# Side-chain replacements in a nanobody against a LytTr domain protein

The target was a LytTr DNA-binding domain-containing protein from Chitinophaga.

Target sequence: MPTKGGIRKMINSNQIIYIKVHLTNSIIKFSDGHSLVMQLSLKQFEARLPPELFCRTHRNYIVCLDHVISVAESHIAVTAEKEGIPLSENYKKNFYSHFIVI

Starting nanobody, numbered sequentially along the chain: EVQLVESGGGVVQPGRSLRLSCAASGFSVSSGFVHWVRQAPGKGLEWIGYIGIGGSTAYNPSLKSLVTISRDDSTNTLYLQMNSLRAEDTAIYYCAKKRRGRGLLYGGFVFGYWGKGTLVTVSS

Structure prediction before any mutation:
């Protein structure tokens, strides 16, 4: 399991696209296509990740805001990922608070 | 003022390659992320990829084998190399960049700065 310093290095290099629930663990998806399984819940990730860069979008997903490309009604398109990241109703208010909507 | 200017578009035969340029001013291309986006006639915008800090790149998985993004920091220019062009690659190609600070959402997209685009037509 990466240390807190290891997680910061991954954040600083902007490699993390999103984090999703996997069984009792989480998967970090990276921009180069690899993944890392971690024994942390999304709640624990939220406590450790900078909130200006990472945002919970669904009970099962945290997205890196730097990797967001576009936002649809229930999905977020991100870099280097074919499938959209879900954006559920309970998370929309906080998600949109990161943007000036025109 | 941030400006992005695309060039290199034109008519090209299927199967050929083409390199587009995006000349940037008002910021350093090495200091952030600059993206390529395209729009085919009658279609929505399609994200192609980016080049970012340290020269890191990421691509639309559907286009990954066909495109390469690079940059030249000394001329403050980024490039989109496209190979094995097909008729469906006919589009206006844009470079785009996020605004500093809180993001900007316009038409569902997060980019606050866009070039005027360069037209690529793939036709025999």
């Amino acid at each position: 399991m990466p240390t807190k310093g290891g997680i910061r290095k991954m954040i600083n290099s902007n490699q993390i696209i999103y984090i999703k629930v996997h069984l009792t663990n989480s998967i970090i998806k990276f921009s180069d296509g690899h993944s890392l399984v971690m024994q942390l819940s999304l709640k624990q990730f939220e406590a450790r990740l900078p909130p200006e860069l990472f945002c919970r979008t669904h009970r099962n997903y945290i997205v890196c805001l730097d990797h967001v490309i576009s936002v649809a009604e229930s999905h977020i398109a991100v870099t280097a990922e074919k499938e959209g990241i879900p954006l559920s109703e309970n998370y929309k208010k906080n998600f949109y608070s990161h943007f000036i909507v025109i | 003022e941030v400006q992005l200017v695309e060039s290199g578009g034109g008519v090209v035969q299927p199967g050929r390659s083409l390199r587009l340029s995006c000349a940037a001013s008002g910021f350093s291309v090495s200091s952030g992320f600059v993206h390529w986006v395209r729009q085919a006639p009658g279609k929505g915008l399609e994200w192609i990829g980016y080049i970012g800090i340290g020269g890191s790149t990421a691509y639309n998985p559907s286009l990954k084998s066909l495109v390469t993004i690079s940059r030249d920091d000394s001329t403050n220019t980024l490039y989109l190399q496209m190979n094995s062009l097909r008729a469906e690659d006919t589009a206006i190609y844009y470079c785009a960049k996020k605004r500093r600070g809180r993001g900007l959402l316009y038409g569902g997209f997060v980019f606050g700065y866009w070039g005027k685009g360069t037209l690529v037509t793939v036709s025999s």

All structures and changes in binding described here were predicted by computation, and none was measured.

## F33H + L105F

The modelled interface deteriorated with F33H + L105F. In the starting nanobody, Phe33 of CDR1 lay against target Asn14, while Leu105 of CDR3 sat among target Val71, Tyr96, Phe99 and Val101. A phenyl ring may have been too bulky for that hydrophobic cluster, but the mutant could not be placed reliably, and either replacement could have been responsible.

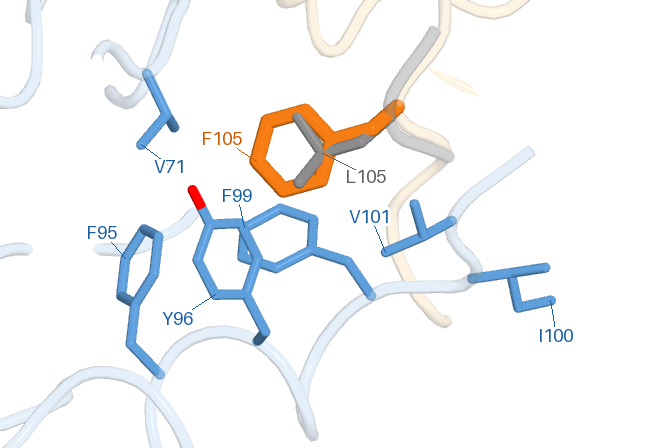
L105F near target Val71, Tyr96, Phe99 and Val101, with the old side chain gray, the new one orange and target residues blue. Each close-up shows one of several predicted models, with close polar atoms joined by dashes; the text follows the consensus of the predictions, so the two can differ.

## R102Y + F109N

Predicted affinity decreased sharply for R102Y + F109N. In CDR3, Arg102 had hydrogen-bonded to the backbone of target Ser97 and Phe99, and Phe109 had rested on target Ile69 and Ser70. The new contacts were uncertain, although tyrosine could not have matched the multiple hydrogen-bond donors of arginine.

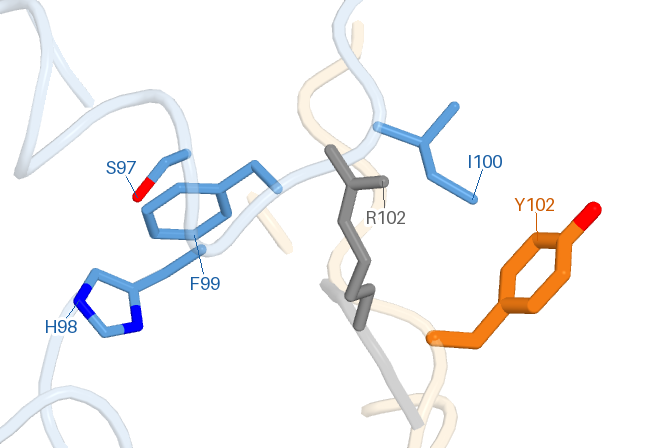
R102Y beside target Ser97, His98, Phe99 and Ile100.

## Y50K + V110W

With Y50K + V110W, the modelled interface deteriorated greatly. Tyr50 of CDR2 had contacted target His67 and Thr79. Binder Val110 had paired its backbone with target Ile69 and fitted against Val68, Ile69 and Phe99. No dependable complex emerged; tryptophan may have crowded the paired backbones, while lysine replaced an aromatic surface with a charge.

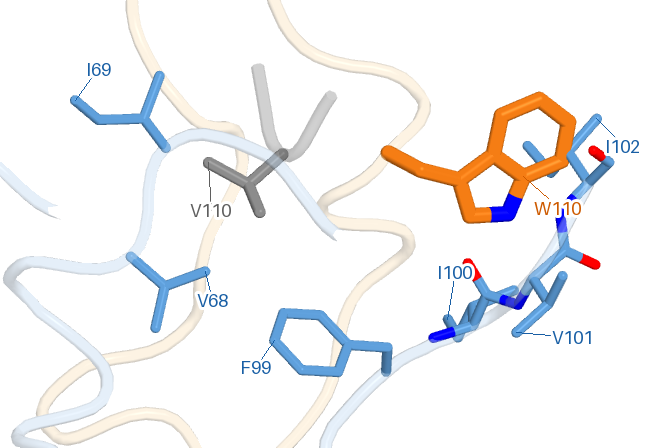
V110W overlaid on the earlier design's pose, near target Val68, Ile69 and Phe99.

## K98F + F109L

The K98F + F109L mutant showed a large decrease in predicted affinity. Lys98 of CDR3 had donated hydrogen bonds to the backbone of target Leu65, Asp66 and Val68, which a phenyl ring cannot do. Leucine also changed the side chain facing target Ile69 and Ser70, with unknown effect because the binding geometry was unresolved.

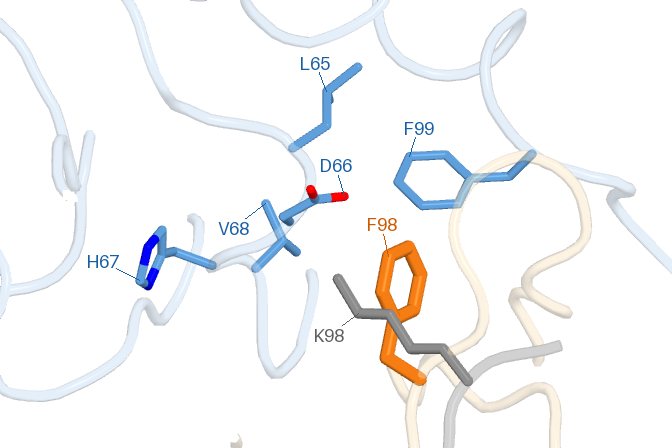
K98F with target Leu65, Asp66, His67 and Val68.

## Y59W + R102M

Predicted affinity decreased with Y59W + R102M. Tyr59 of CDR2 had only grazed target Ala80. Methionine kept a long side chain at binder position 102 but lacked arginine's donors for the target backbone. This was a plausible cost, though the mutant's position on the target remained uncertain.

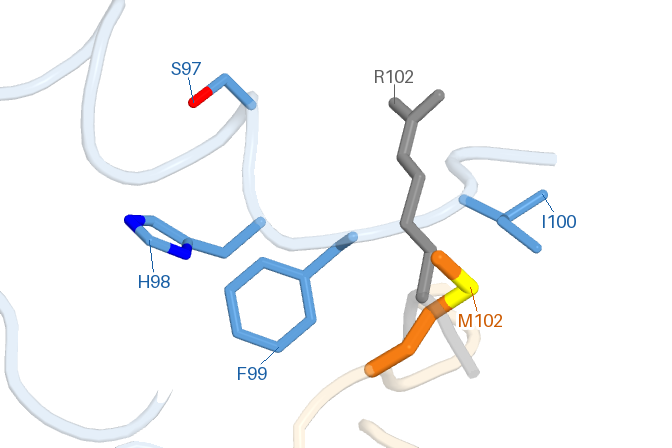
R102M alongside target residues Ser97 through Ile100.

## R102F + L105N

Combining R102F + L105N made the modelled interface deteriorate severely. Phenylalanine could not supply the side-chain bonds to target Ser97 and Phe99, and asparagine brought a polar amide to the position facing target Val71, Tyr96, Phe99 and Val101. Both may have hurt, but no reliable arrangement was available to inspect.

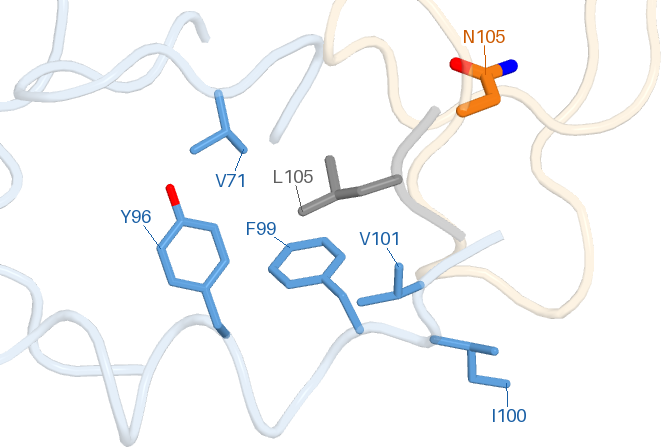
L105N amid target Val71, Tyr96, Phe99 and Val101.

## G103Q + V110T

Predicted affinity increased greatly with G103Q + V110T, and this mutant became the parent sequence. Binder Gly103 had made only backbone bonds, to target His98 and Ile100. Gln103 kept the latter, packed against target Leu65 and Phe99, and hydrogen-bonded to Asp66.

Binder Thr110, similar in shape to valine, preserved the old contacts while its hydroxyl bonded to the backbone of target Val68 and Ile69. Together these gains apparently outweighed the loss of binder Tyr50's contact with target His67 and of binder Lys98's bonds to target Leu65 and Asp66.

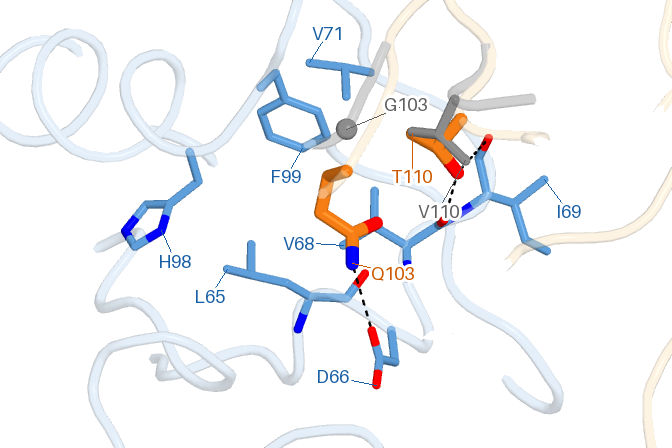
V110T and G103Q with target Leu65, Asp66, Val68, Ile69 and Phe99.

## H35D + G108L

The modelled interface deteriorated markedly after H35D + G108L. His35 of CDR1 had touched target Ile69, and Gly108 of CDR3 had shared a backbone hydrogen bond with target Val71. The mutant had no trustworthy placement. A charge beside isoleucine may have been unfavorable, or the loop may have needed glycine's small size and flexibility.

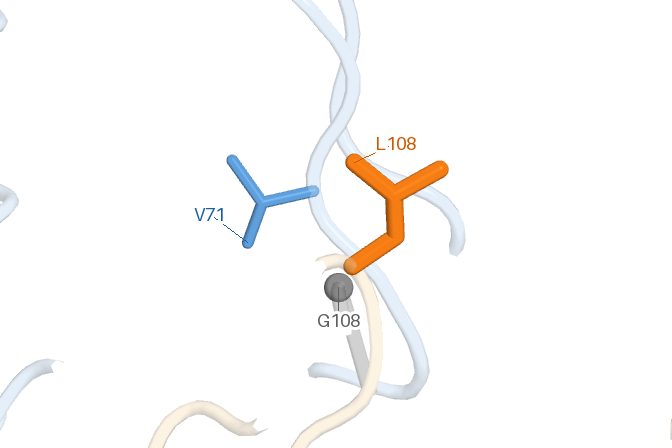
G108L next to target Val71.

## L104V + F109S

With L104V + F109S, the modelled interface improved, and both replacements were carried forward. Binder Leu104 had contacted target Ile100 and Ile102, whereas valine reached only Ile102. Binder Ser109 merely brushed target Ile69 and Ser70, where phenylalanine had packed. The reduced contacts did not explain the gain, but suggested that neither large side chain was essential.

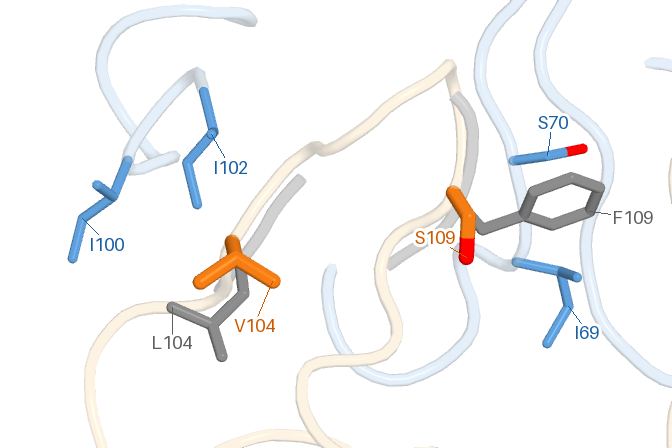
L104V and F109S with target Ile69, Ser70, Ile100 and Ile102.

## F33R + Y106N

The replacements F33R + Y106N increased predicted affinity and joined the parent sequence. Where binder Phe33 had simply leaned on target Asn14, arginine hydrogen-bonded to that residue's backbone and to target His67. Binder Asn106 contacted target Ile102, as tyrosine had. A long donor side chain seemed suited to the polar patch, although its effect was not isolated.

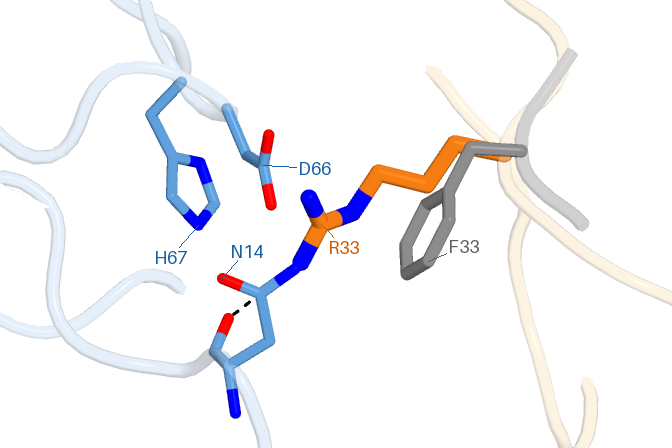
F33R near target Asn14, Asp66 and His67.

## R33N + Q103V

Predicted affinity decreased for R33N + Q103V. The shorter binder Asn33 made no persistent target contact. In the current parent sequence, Gln103 bonded to the backbones of target Leu65 and Ile100 and lay against Phe99; valine instead touched target Ile102. Neighboring binder Arg102 moved from target Ser97 and Ile100 to Glu52 and Leu65, suggesting a rearranged loop.

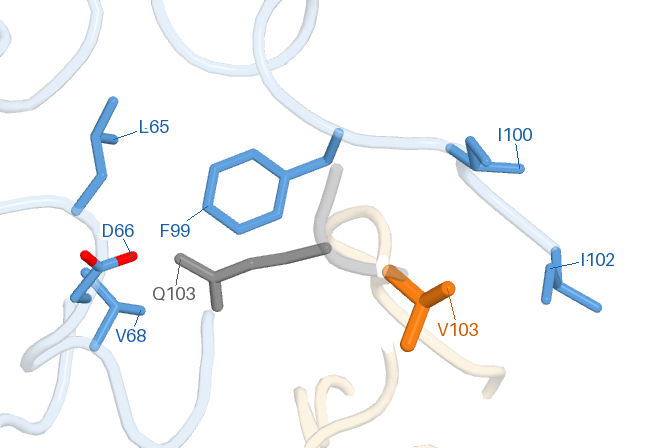
Q103V with target Leu65, Phe99, Ile100 and Ile102.

## R99E + Q103D

A large decrease in predicted affinity followed R99E + Q103D. Binder Arg99 had lightly touched target Ile100, and glutamate found no stable partner. Binder Asp103 retained the contacts with target Phe99 and Ile100 but lost the bond to Leu65. Added negative charge near target Asp66 may have contributed, since the contact changes alone were modest.

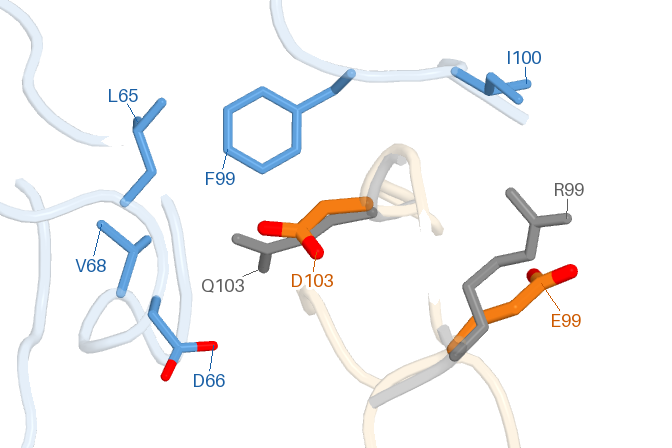
Q103D and R99E near target Leu65, Asp66, Phe99 and Ile100.

## Q103F + S109V

The modelled interface deteriorated in the Q103F + S109V mutant. Binder Phe103 lay on target Ile100 and Ile102 without glutamine's hydrogen bonds, and binder Arg102 again turned toward target Glu52. Binder Val109, like serine, scarcely reached target Ile69 and Ser70, so the contacts pointed tentatively to position 103.

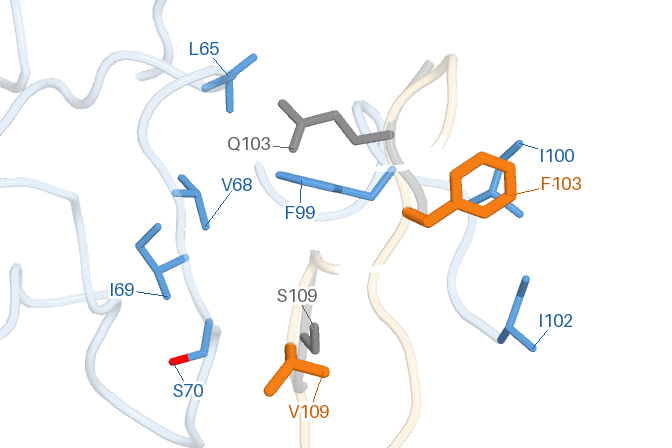
Q103F and S109V with target Ile69, Ser70, Ile100 and Ile102.

## Q103I + N106Y

With Q103I + N106Y, predicted affinity decreased. Binder Ile103 exchanged glutamine's contacts for packing against target Ile102, while binder Tyr106 made a backbone bond to that residue in place of asparagine's packing. Binder Arg102 left target Ser97 and Ile100, and binder Val104 lost target Ile102. The new contacts apparently did not compensate.

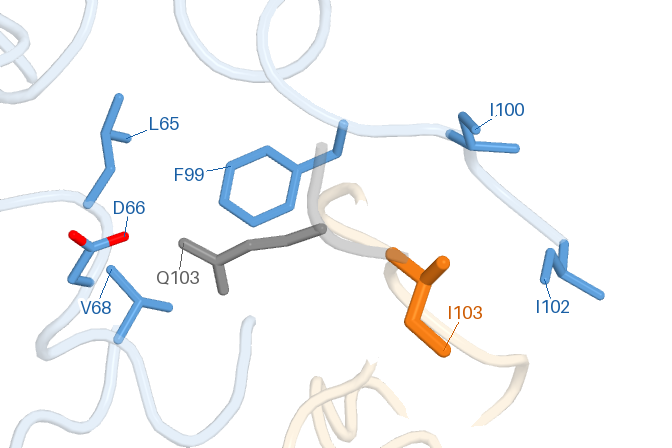
Q103I beside target Leu65, Phe99, Ile100 and Ile102.

## R33F + T110V

Restoring two starting residues through R33F + T110V made the modelled interface deteriorate sharply. Binder Phe33 touched target Asn14 but lacked arginine's hydrogen bonds. Binder Val110 kept its packing and backbone pairing but lost the hydroxyl bonds to target Val68 and Ile69, and binder Leu105 lost contact with target Val101. This supported the value of the polar side chains at 33 and 110 without separating their contributions.

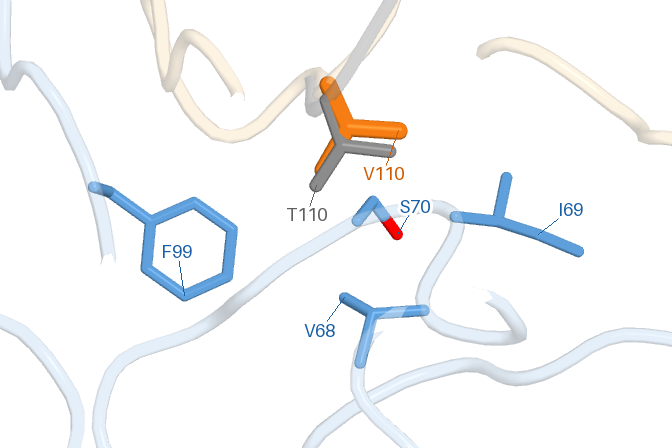
T110V against target Val68, Ile69, Ser70 and Phe99.

## Q103I + N106P

Predicted affinity was essentially unchanged by Q103I + N106P, and the parent sequence was retained. Binder Ile103 only skimmed target Phe99 and Ile100, while Pro106 packed against target Ile102. Binder Arg102 and Val104 again lost their former contacts, but binder Tyr50 and Lys98 regained target His67 and Asp66, respectively. Alongside Ile103, proline thus served better than tyrosine, perhaps by restraining the loop.

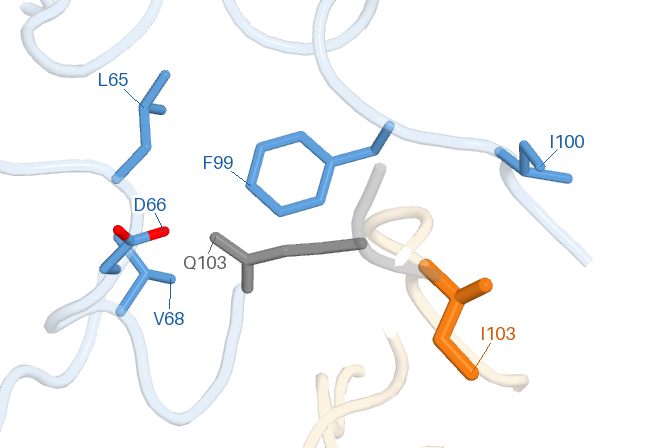
Q103I near target Leu65, Asp66, Phe99 and Ile100.

## K98N + Q103Y

The modelled interface deteriorated with K98N + Q103Y. Binder Asn98, perhaps too short, lost lysine's bond to the backbone of target Val68. Binder Tyr103 rested on target Ile100 and Ile102 without glutamine's hydrogen bonds. Both Arg33 and Arg102 of the binder also changed partners, so the disturbance extended beyond the replaced residues.

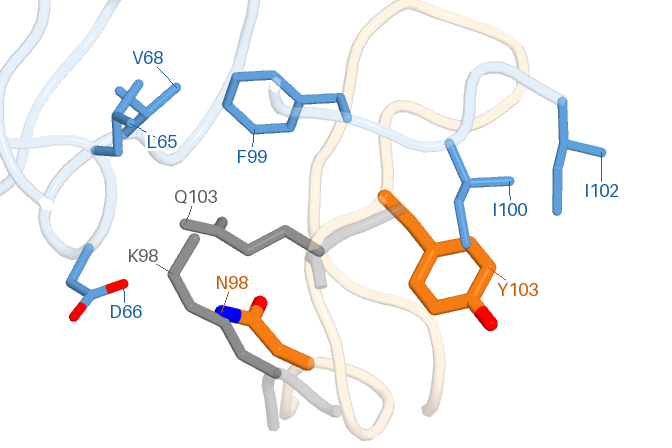
Q103Y and K98N with target Leu65, Val68, Ile100 and Ile102.

## V104G + G108S

Predicted affinity decreased steeply for V104G + G108S. Glycine at binder position 104 removed the side chain that had contacted target Ile102, while serine replaced the glycine paired with target Val71. Lost packing or an altered loop shape could have been responsible, but the complex was too uncertain to tell.

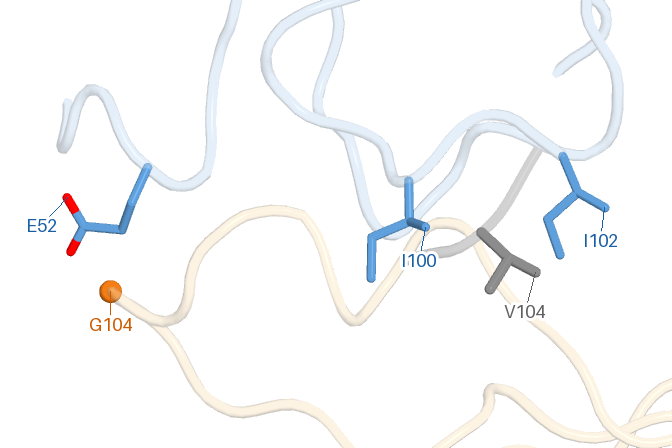
V104G superimposed on the earlier design's pose, with target Glu52, Ile100 and Ile102.

## F33R + G103Q + L104V + Y106N + F109S + V110T

The best design carried these six replacements. Its predicted affinity was far higher than that of the starting nanobody, and its interface was modelled with confidence.

Final sequence: EVQLVESGGGVVQPGRSLRLSCAASGFSVSSGRVHWVRQAPGKGLEWIGYIGIGGSTAYNPSLKSLVTISRDDSTNTLYLQMNSLRAEDTAIYYCAKKRRGRQVLNGGSTFGYWGKGTLVTVSS

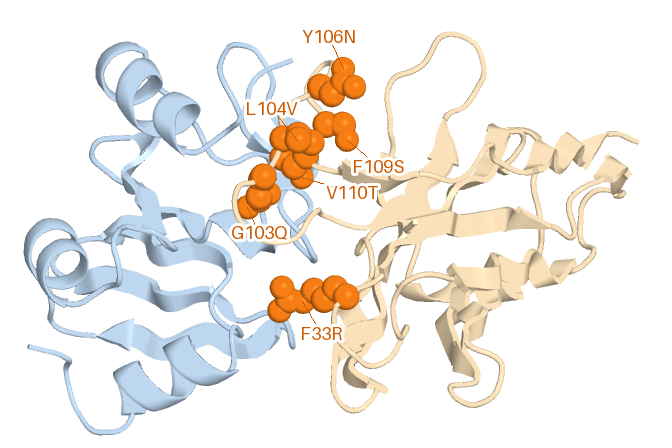
The whole final complex, with the target pale blue, the binder pale orange and side chains that differ from the start as orange spheres.

The predictions favored a CDR3 that paired its backbone with two target segments: binder positions 103 and 105 with target Ile100 and Ile102, and positions 108 and 110 with target Val71 and Ile69. Binder Leu105 occupied the hydrophobic cluster around target Tyr96 and Phe99. Binder Trp47, Tyr50, Pro61 and Phe111 together covered target Ile69 and the loop from Thr79 to Lys82.

Around this packing, the models favored binder side chains that donated hydrogen bonds to the target backbone: long ones at Arg33, Lys98, Arg102 and Gln103, and a compact one at Thr110. Smaller residues sufficed at binder positions 104, 106 and 109.

The predictions disfavored mutants that added acidic residues, put a bulky ring at 110, or replaced Lys98, Arg102, Leu105 or Gly108. Hydrophobic replacement of Gln103 broke even only as isoleucine accompanied by Pro106. Because every mutant carried two replacements, these preferences for individual positions remained inferences.